Side-chain changes in an antibody Fv modelled against a DUF488 family protein

Target, a DUF488 family protein from Gordonia neofelifaecis (possibly one domain of it): MITVSTCSFREYRPHMGVPVRTSVGAAKWFPHDVTEWPATYPRWSWVRTLDEPEYRTRYMAMLDARRDTIRAELDAFHSAGQPVCLLCHCNLAKPGAWCHRRLLAEYLGTAFGLTVPELGATATPW

Starting Fv: VH: EVQLVQSGAEVKKPGESLRISCKGSGYDFTKDYYTWVRQMPGKGLEWMGRIDLVLSEINYSPSFQGHVTISADKSISTAYLQWSSLKASDTAMYYCARGRSSDPDKYGYWGQGTLVTVSS VL: DIQMTQSPSSLSASVGDRVTITCRASQSIRKSLNWYQQKPGKAPKLLIYAAKDLQSGVPSRFSGSGSGTDFTLTISSLQPEDFATYYCQQSYDENDITFGQGTKVEIK

In silico complex, binder last:
Amino acid sequence: MITVSTCSFREYRPHMGVPVRTSVGAAKWFPHDVTEWPATYPRWSWVRTLDEPEYRTRYMAMLDARRDTIRAELDAFHSAGQPVCLLCHCNLAKPGAWCHRRLLAEYLGTAFGLTVPELGATATPW
Amino acid sequence: EVQLVQSGAEVKKPGESLRISCKGSGYDFTKDYYTWVRQMPGKGLEWMGRIDLVLSEINYSPSFQGHVTISADKSISTAYLQWSSLKASDTAMYYCARGRSSDPDKYGYWGQGTLVTVSS
Amino acid sequence: DIQMTQSPSSLSASVGDRVTITCRASQSIRKSLNWYQQKPGKAPKLLIYAAKDLQSGVPSRFSGSGSGTDFTLTISSLQPEDFATYYCQQSYDENDITFGQGTKVEIK
Repeated sequence: MITVSTCSFREYRPHMGVPVRTSVGAAKWFPHDVTEWPATYPRWSWVRTLDEPEYRTRYMAMLDARRDTIRAELDAFHSAGQPVCLLCHCNLAKPGAWCHRRLLAEYLGTAFGLTVPELGATATPW
Repeated sequence: EVQLVQSGAEVKKPGESLRISCKGSGYDFTKDYYTWVRQMPGKGLEWMGRIDLVLSEINYSPSFQGHVTISADKSISTAYLQWSSLKASDTAMYYCARGRSSDPDKYGYWGQGTLVTVSS
Repeated sequence: DIQMTQSPSSLSASVGDRVTITCRASQSIRKSLNWYQQKPGKAPKLLIYAAKDLQSGVPSRFSGSGSGTDFTLTISSLQPEDFATYYCQQSYDENDITFGQGTKVEIK
């Protein structure tokens, strides 16, 4: 029942929900107070040393190892009664782009049955 | 300046307990990973395990699982390595090393080492 | 576990020599390899990470190459301060980090 979405730091707007950072790298220019979610932080070294299939495998395994912690933190967000917007830096408008925030969205769908839309420039507004 | 300062050398007997320490300074201790590495006399480097201070997660080398305990006290910026019952084969130099959350097993900073001697 | 094997175990060289040290992993570790220098009685010092990336403050005469199972550390022109023991370290298996056995570089 919690409302969760993803967006880039650059495209985020306050109506999207409580901004939650999902990466070690902060956006110091970002004008809103951000909630950190360290359980979701991927390792930066994976980008330098792995391709997308291996990165995906590692990230999904890391999240699943933290499944109970992530469930409890989702419940805390839900109890606060506010939608959340999961943020990272990646630009998904590029052809063939991928980003861990969309991998996180897939995990939340598979593990907890959530639908987690991307709200950035690649989103299809209706 | 980032520094890791380890506790002093120890001379112990088999069966005794021991806790050695690694104190970080010059940065936010609570945002990083701390690794323990053993080097037996005249030998190479052996990874013992690491602790993530943000999530309180500990990973042990299979070779050291159940033999040592890794812990930390965030309030005094200190990581620990502990034995409940030392063996003579534990005689070695022990290093702590710091990794960043983004790259936990890239050891850019090391303590000076703690020599542990275990003999009857 | 992933076994890391260095060659040679030791070598003798003169100042100005080009020195090459190899490290072989028992399985592919992609580019998840770091190189360290250790002088007697001192802690290791990081030289290279991600197989080829030079750590800040490390002289450019040090370079790394390789991917998969075969990796090389090169010192293009050996200096007096480079006589030390060198270790490779894989970080691909995050639950069982392993080092090579070391390569001792000695003055000829």

The site centres on target residues Arg43 to Leu50, a largely helical stretch, together with Pro38, Ala39, Glu54, Arg58 and Arg66. It is rich in arginine, whose long side chain offers both a positive charge and a surface to pack against. In the starting design, heavy-chain CDR-H2 lies by target Pro38, Ala39 and Arg66, CDR-H3 meets Arg43 to Ser45, and the light chain reaches Arg43, Trp46, Arg48 to Leu50, Glu54 and Arg58. Numbering runs sequentially along each chain.

Structures and outcomes here are computed rather than measured, with the effect of each change inferred from how a predictive model rates the interface. Each variant is built on, and compared with, the best design so far, called the incumbent.

(1) With leucine in place of heavy-chain Glu57, the modelled interaction gets weaker. The glutamate forms a salt bridge with target Arg66, whereas the uncharged leucine only grazes it. Heavy-chain Ser102 picks up a contact with target Val24, but this apparently does not make up for the lost charge pair. The starting design remains the incumbent.

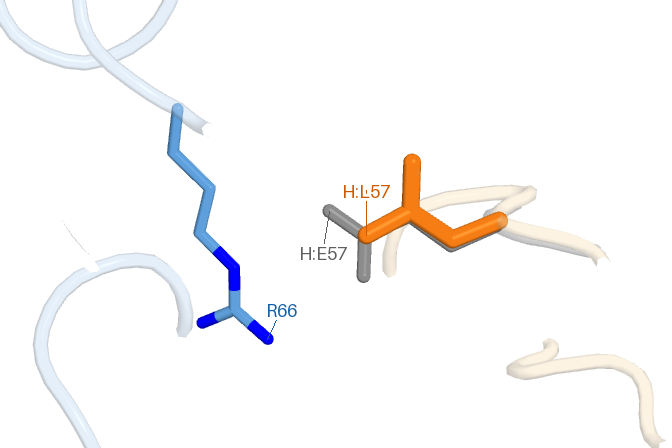
Leucine in place of heavy-chain Glu57 beside target Arg66, with the old side chain gray, the new one orange and the target blue. Dashes in these pictures mark polar contacts in a single prediction; a bond that most other predictions lack is treated as absent in the text.

(2) Histidine in place of heavy-chain Asp103 scores about level with the incumbent. The aspartate rests against target Ser45, and the histidine against both Ser45 and Trp44. The extra contact brings no evident benefit, and the negative charge seems dispensable in this setting. Aspartate stays.

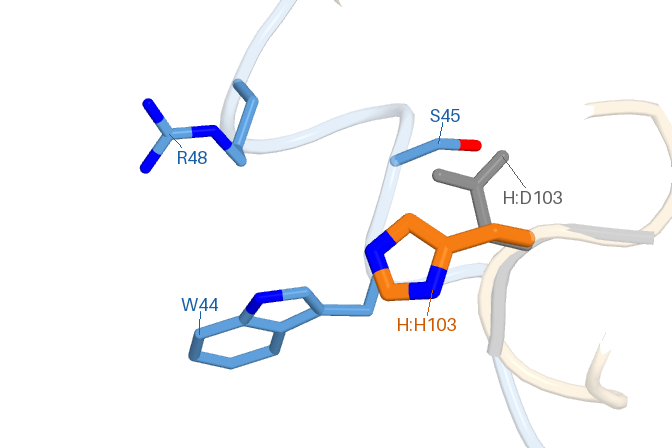
Histidine in place of heavy-chain Asp103, with target Trp44, Ser45 and Arg48.

(3) A variant with glutamine in place of heavy-chain Val54 and tryptophan in place of light-chain Ala50 is more likely to bind, by the model. The glutamine lies against target Pro38, as the valine does. The tryptophan extends alanine's contact with target Arg48 to Thr49, while light-chain Lys31 loses its own contact with that threonine. A broad aromatic ring is a plausible partner for an arginine, but the credit cannot be divided between two simultaneous changes. Both enter the incumbent.

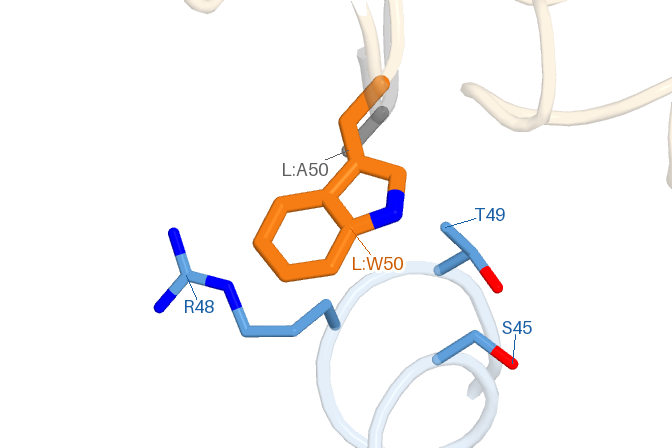
Tryptophan in place of light-chain Ala50, with target Ser45, Arg48 and Thr49.

(4) Tyrosine in place of light-chain Glu94 scores far below the incumbent. The glutamate forms salt bridges with target Arg43 and Arg58 and a hydrogen bond with Trp46. Tyrosine touches all three residues but makes none of these bonds, which suggests that this spot between two arginines needs a negative charge more than it needs filling. The change is dropped.

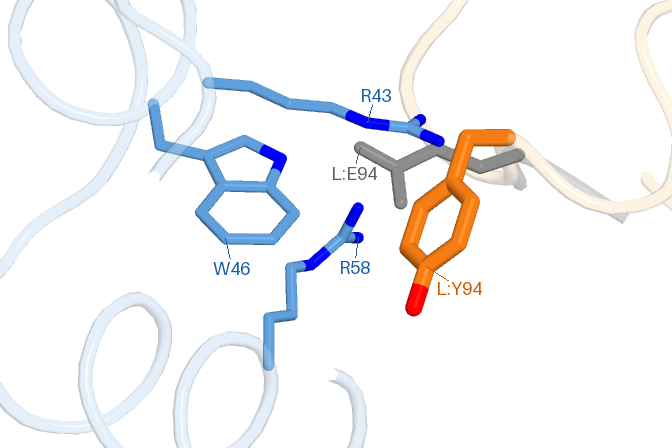
Tyrosine in place of light-chain Glu94, with target Arg43, Trp46 and Arg58.

(5) Proline in place of heavy-chain Glu57 weakens the modelled interaction. Both the packing and the salt bridge with target Arg66 disappear, and the proline finds no lasting contact. As with leucine, heavy-chain Ser102 gains a contact with target Val24. Proline may also constrain the backbone, but the missing charge is the simpler explanation for both results. Glutamate is retained.

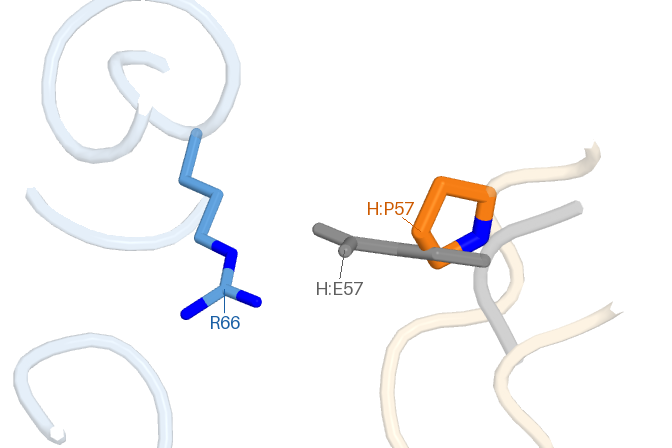
Proline in place of heavy-chain Glu57, with target Arg66.

(6) With arginine in place of light-chain Ser32, the modelled interaction gets stronger. In the incumbent, the serine only brushes target Thr49. The longer arginine packs against Thr49 and forms hydrogen bonds with it and with both the side chain and backbone of target Ser45; light-chain Lys31 also regains its contact with Thr49. These bonds appear to outweigh the cost of bringing a positive charge near target Arg58. This variant becomes the incumbent.

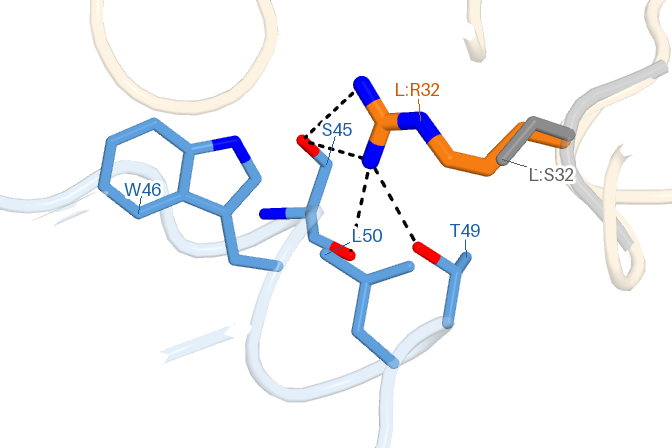
Arginine in place of light-chain Ser32, with target Ser45, Trp46, Thr49 and Leu50.

(7) Tyrosine in place of heavy-chain Asp103 makes the Fv less likely to bind, by the model. The aspartate now has a hydrogen bond with target Ser45 as well as packing against it, and tyrosine keeps only the packing. The lost bond or the larger ring may be responsible; histidine was neutral, but in a design where the aspartate showed no such bond. The incumbent is unchanged.

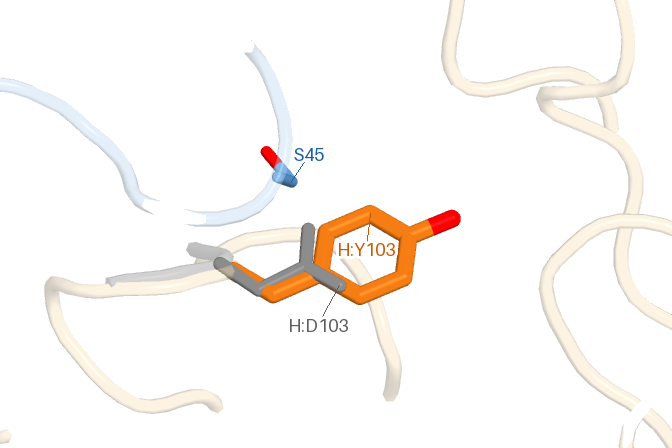
Tyrosine in place of heavy-chain Asp103, with target Ser45.

(8) Arginine in place of light-chain Tyr92 makes the modelled interaction much weaker. The tyrosine lies against target Leu50 and Glu54, donates a hydrogen bond to Glu54, and bonds through its backbone to Arg58. The variant cannot be placed reliably on the target, so its contacts are unknown. Arginine could in principle pair with Glu54, but the result suggests that charge is no substitute for the ring. Tyrosine stays.

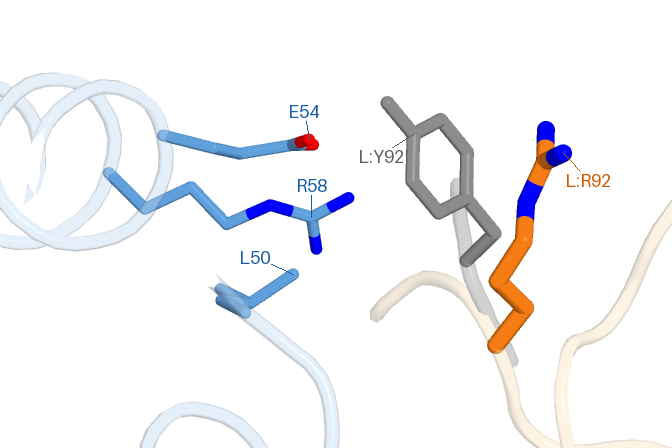
Arginine in place of light-chain Tyr92, with target Leu50, Glu54 and Arg58.

(9) With glycine in place of light-chain Glu94, the Fv is far less likely to bind, by the model. No dependable arrangement of the complex emerges. Glycine has no side chain to maintain the salt bridges with target Arg43 and Arg58 or the hydrogen bond with Trp46. Since both a large neutral residue and the smallest one fare badly, the carboxylate is probably what matters, and it is kept.

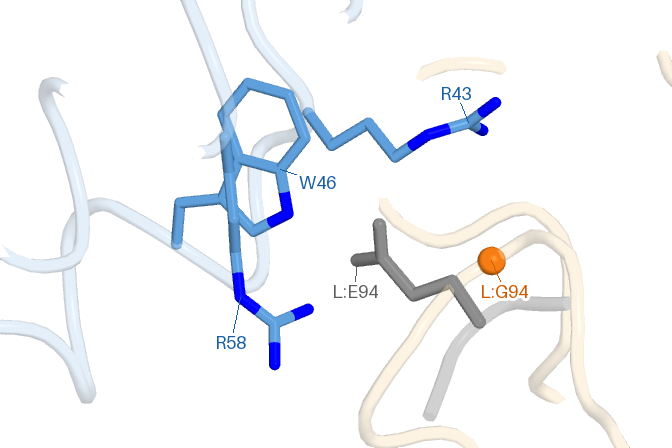
Glycine in place of light-chain Glu94, with target Arg43, Trp46 and Arg58.

(10) Glutamine in place of light-chain Trp50 scores below the incumbent. The tryptophan by now spans target Trp44, Ser45, Arg48 and Thr49. Glutamine reaches only the last two, although it adds a hydrogen bond with Arg48, and light-chain Asp53 gains a salt bridge with the same arginine. Broad coverage seems to be worth more here than those polar contacts, so the tryptophan remains.

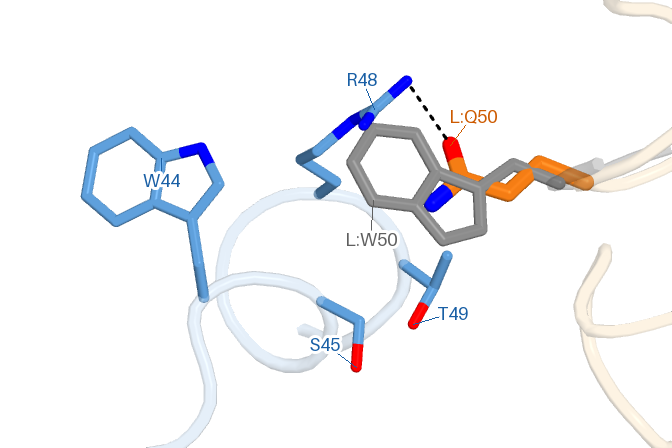
Glutamine in place of light-chain Trp50, with target Trp44, Ser45, Arg48 and Thr49.

(11) Threonine in place of light-chain Tyr92 greatly weakens the modelled interaction. The variant's position on the target is too uncertain for contacts to be read. Threonine retains a hydroxyl but is probably too short to carry it to target Glu54 or to cover Leu50. Together with the arginine result, this points to the tyrosine's shape and reach, and the change is discarded.

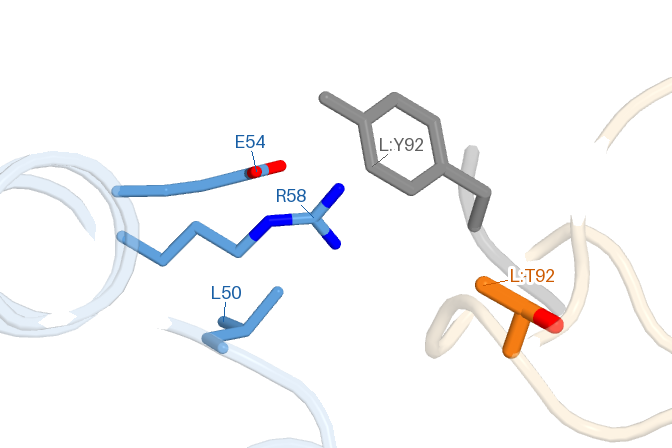
Threonine in place of light-chain Tyr92, with target Leu50, Glu54 and Arg58.

(12) Alanine in place of light-chain Arg30, combined with arginine in place of light-chain Trp50, scores far below the incumbent. The model settles on no trustworthy complex. The first change removes the side chain that forms a salt bridge with target Glu54, and the second would put a positive charge where the ring meets target Arg48. Either could be costly, but their effects cannot be separated. Neither is carried forward.

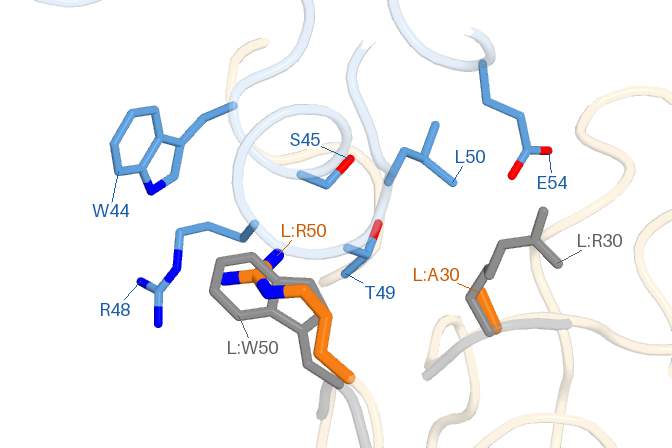
Alanine in place of light-chain Arg30 and arginine in place of light-chain Trp50, laid onto the earlier design's pose, with target Trp44, Ser45, Arg48, Thr49, Leu50 and Glu54.

(13) With serine in place of heavy-chain Tyr33 and isoleucine in place of heavy-chain Glu57, the modelled interaction gets weaker. The tyrosine's faint contacts with target Arg43 and Arg66 vanish, and isoleucine packs against Arg66 without a salt bridge. Neighbouring contacts also shift: target Arg43 pairs with heavy-chain Asp52 instead of light-chain Glu94, and heavy-chain Leu55 leaves target Pro38 while gaining Met62 and a backbone hydrogen bond to Arg66. The decline fits the earlier losses of Glu57, though the serine may contribute. The incumbent stands.

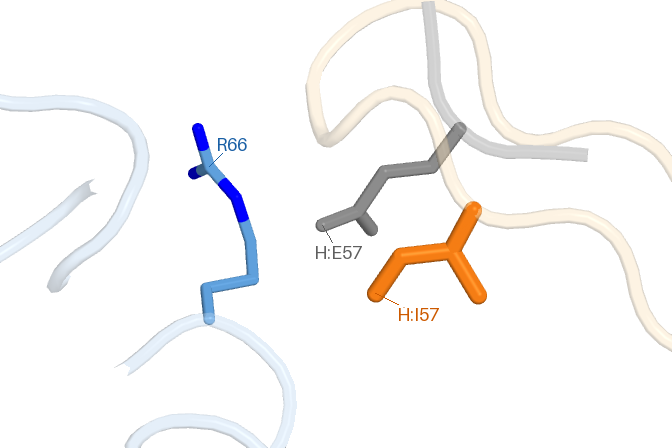
Isoleucine in place of heavy-chain Glu57, with target Arg66.

(14) A variant with tyrosine in place of light-chain Trp50 and isoleucine in place of light-chain Tyr92 is much less likely to bind, by the model. It yields no reliable placement. Isoleucine lacks both the ring that covers target Leu50 and the hydroxyl that bonds to Glu54, and the earlier replacements of Tyr92 make it the likelier cause. Whether tyrosine alone could stand in for the tryptophan over target Arg48 remains open. Both changes are set aside.

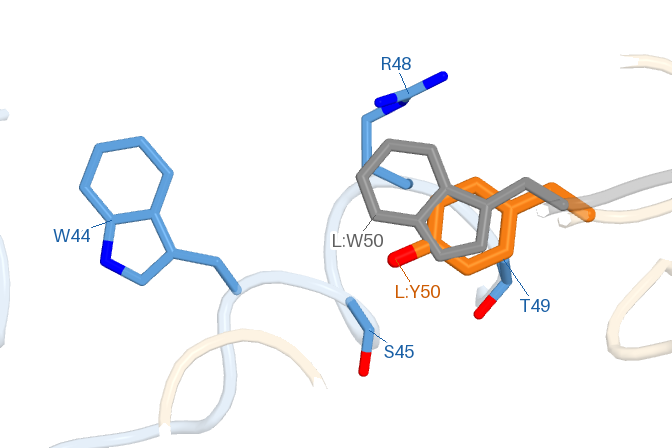
Tyrosine in place of light-chain Trp50, with target Trp44, Ser45, Arg48 and Thr49.

(15) Tyrosine in place of heavy-chain Asp52 scores above the incumbent. The aspartate makes only marginal contact with target Arg66, and the tyrosine is similarly marginal against Pro38 and Arg66. These contacts do not explain the gain, although an indirect effect on the shape of CDR-H2 is possible. The tyrosine joins the incumbent.

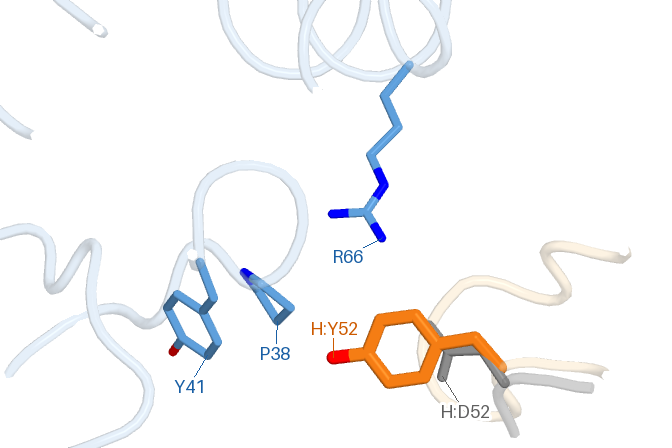
Tyrosine in place of heavy-chain Asp52, with target Pro38, Tyr41 and Arg66.

(16) Asparagine in place of heavy-chain Ser102 leaves the modelled interaction essentially unchanged. Both residues form backbone-to-backbone hydrogen bonds with target Trp44 and Ser45, which presumably explains why exchanging the side chain matters so little. Serine is retained.

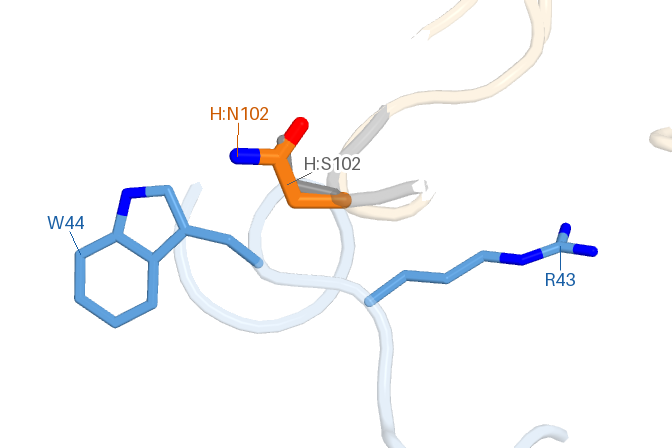
Asparagine in place of heavy-chain Ser102, with target Arg43 and Trp44.

The best design overall is variant 15, which carries heavy-chain Tyr52 and Gln54 and light-chain Arg32 and Trp50. It scores far above the starting design, and its interface is predicted with confidence.

Final Fv: VH: EVQLVQSGAEVKKPGESLRISCKGSGYDFTKDYYTWVRQMPGKGLEWMGRIYLQLSEINYSPSFQGHVTISADKSISTAYLQWSSLKASDTAMYYCARGRSSDPDKYGYWGQGTLVTVSS VL: DIQMTQSPSSLSASVGDRVTITCRASQSIRKRLNWYQQKPGKAPKLLIYWAKDLQSGVPSRFSGSGSGTDFTLTISSLQPEDFATYYCQQSYDENDITFGQGTKVEIK

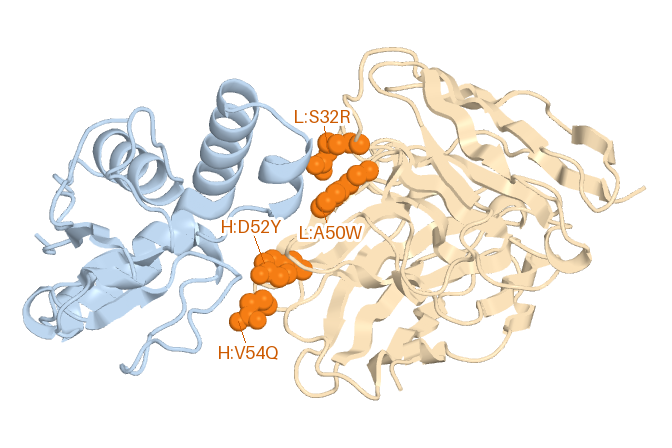
The whole final complex, with the target pale blue, the Fv pale orange and the side chains that differ from the start as orange spheres.

The predictions favor a binder that meets this target's arginines with well-placed acids and covers the surface between them with aromatic rings. The most sensitive positions are light-chain Glu94, which bridges target Arg43 and Arg58 and bonds to Trp46, and light-chain Tyr92, whose ring and hydroxyl engage target Leu50 and Glu54. Heavy-chain Glu57 supplies a further acid for target Arg66. Around target Ser45, Arg48 and Thr49, the model prefers a broad ring at light-chain 50 and a long hydrogen-bond donor, arginine, at light-chain 32. Tyrosine is favored over aspartate at heavy-chain 52, for unclear reasons, while heavy-chain 102 acts through its backbone and accepts serine or asparagine. The changes to avoid are neutral replacements of either glutamate, loss of the ring at light-chain 92 or 50, and tyrosine at heavy-chain 103.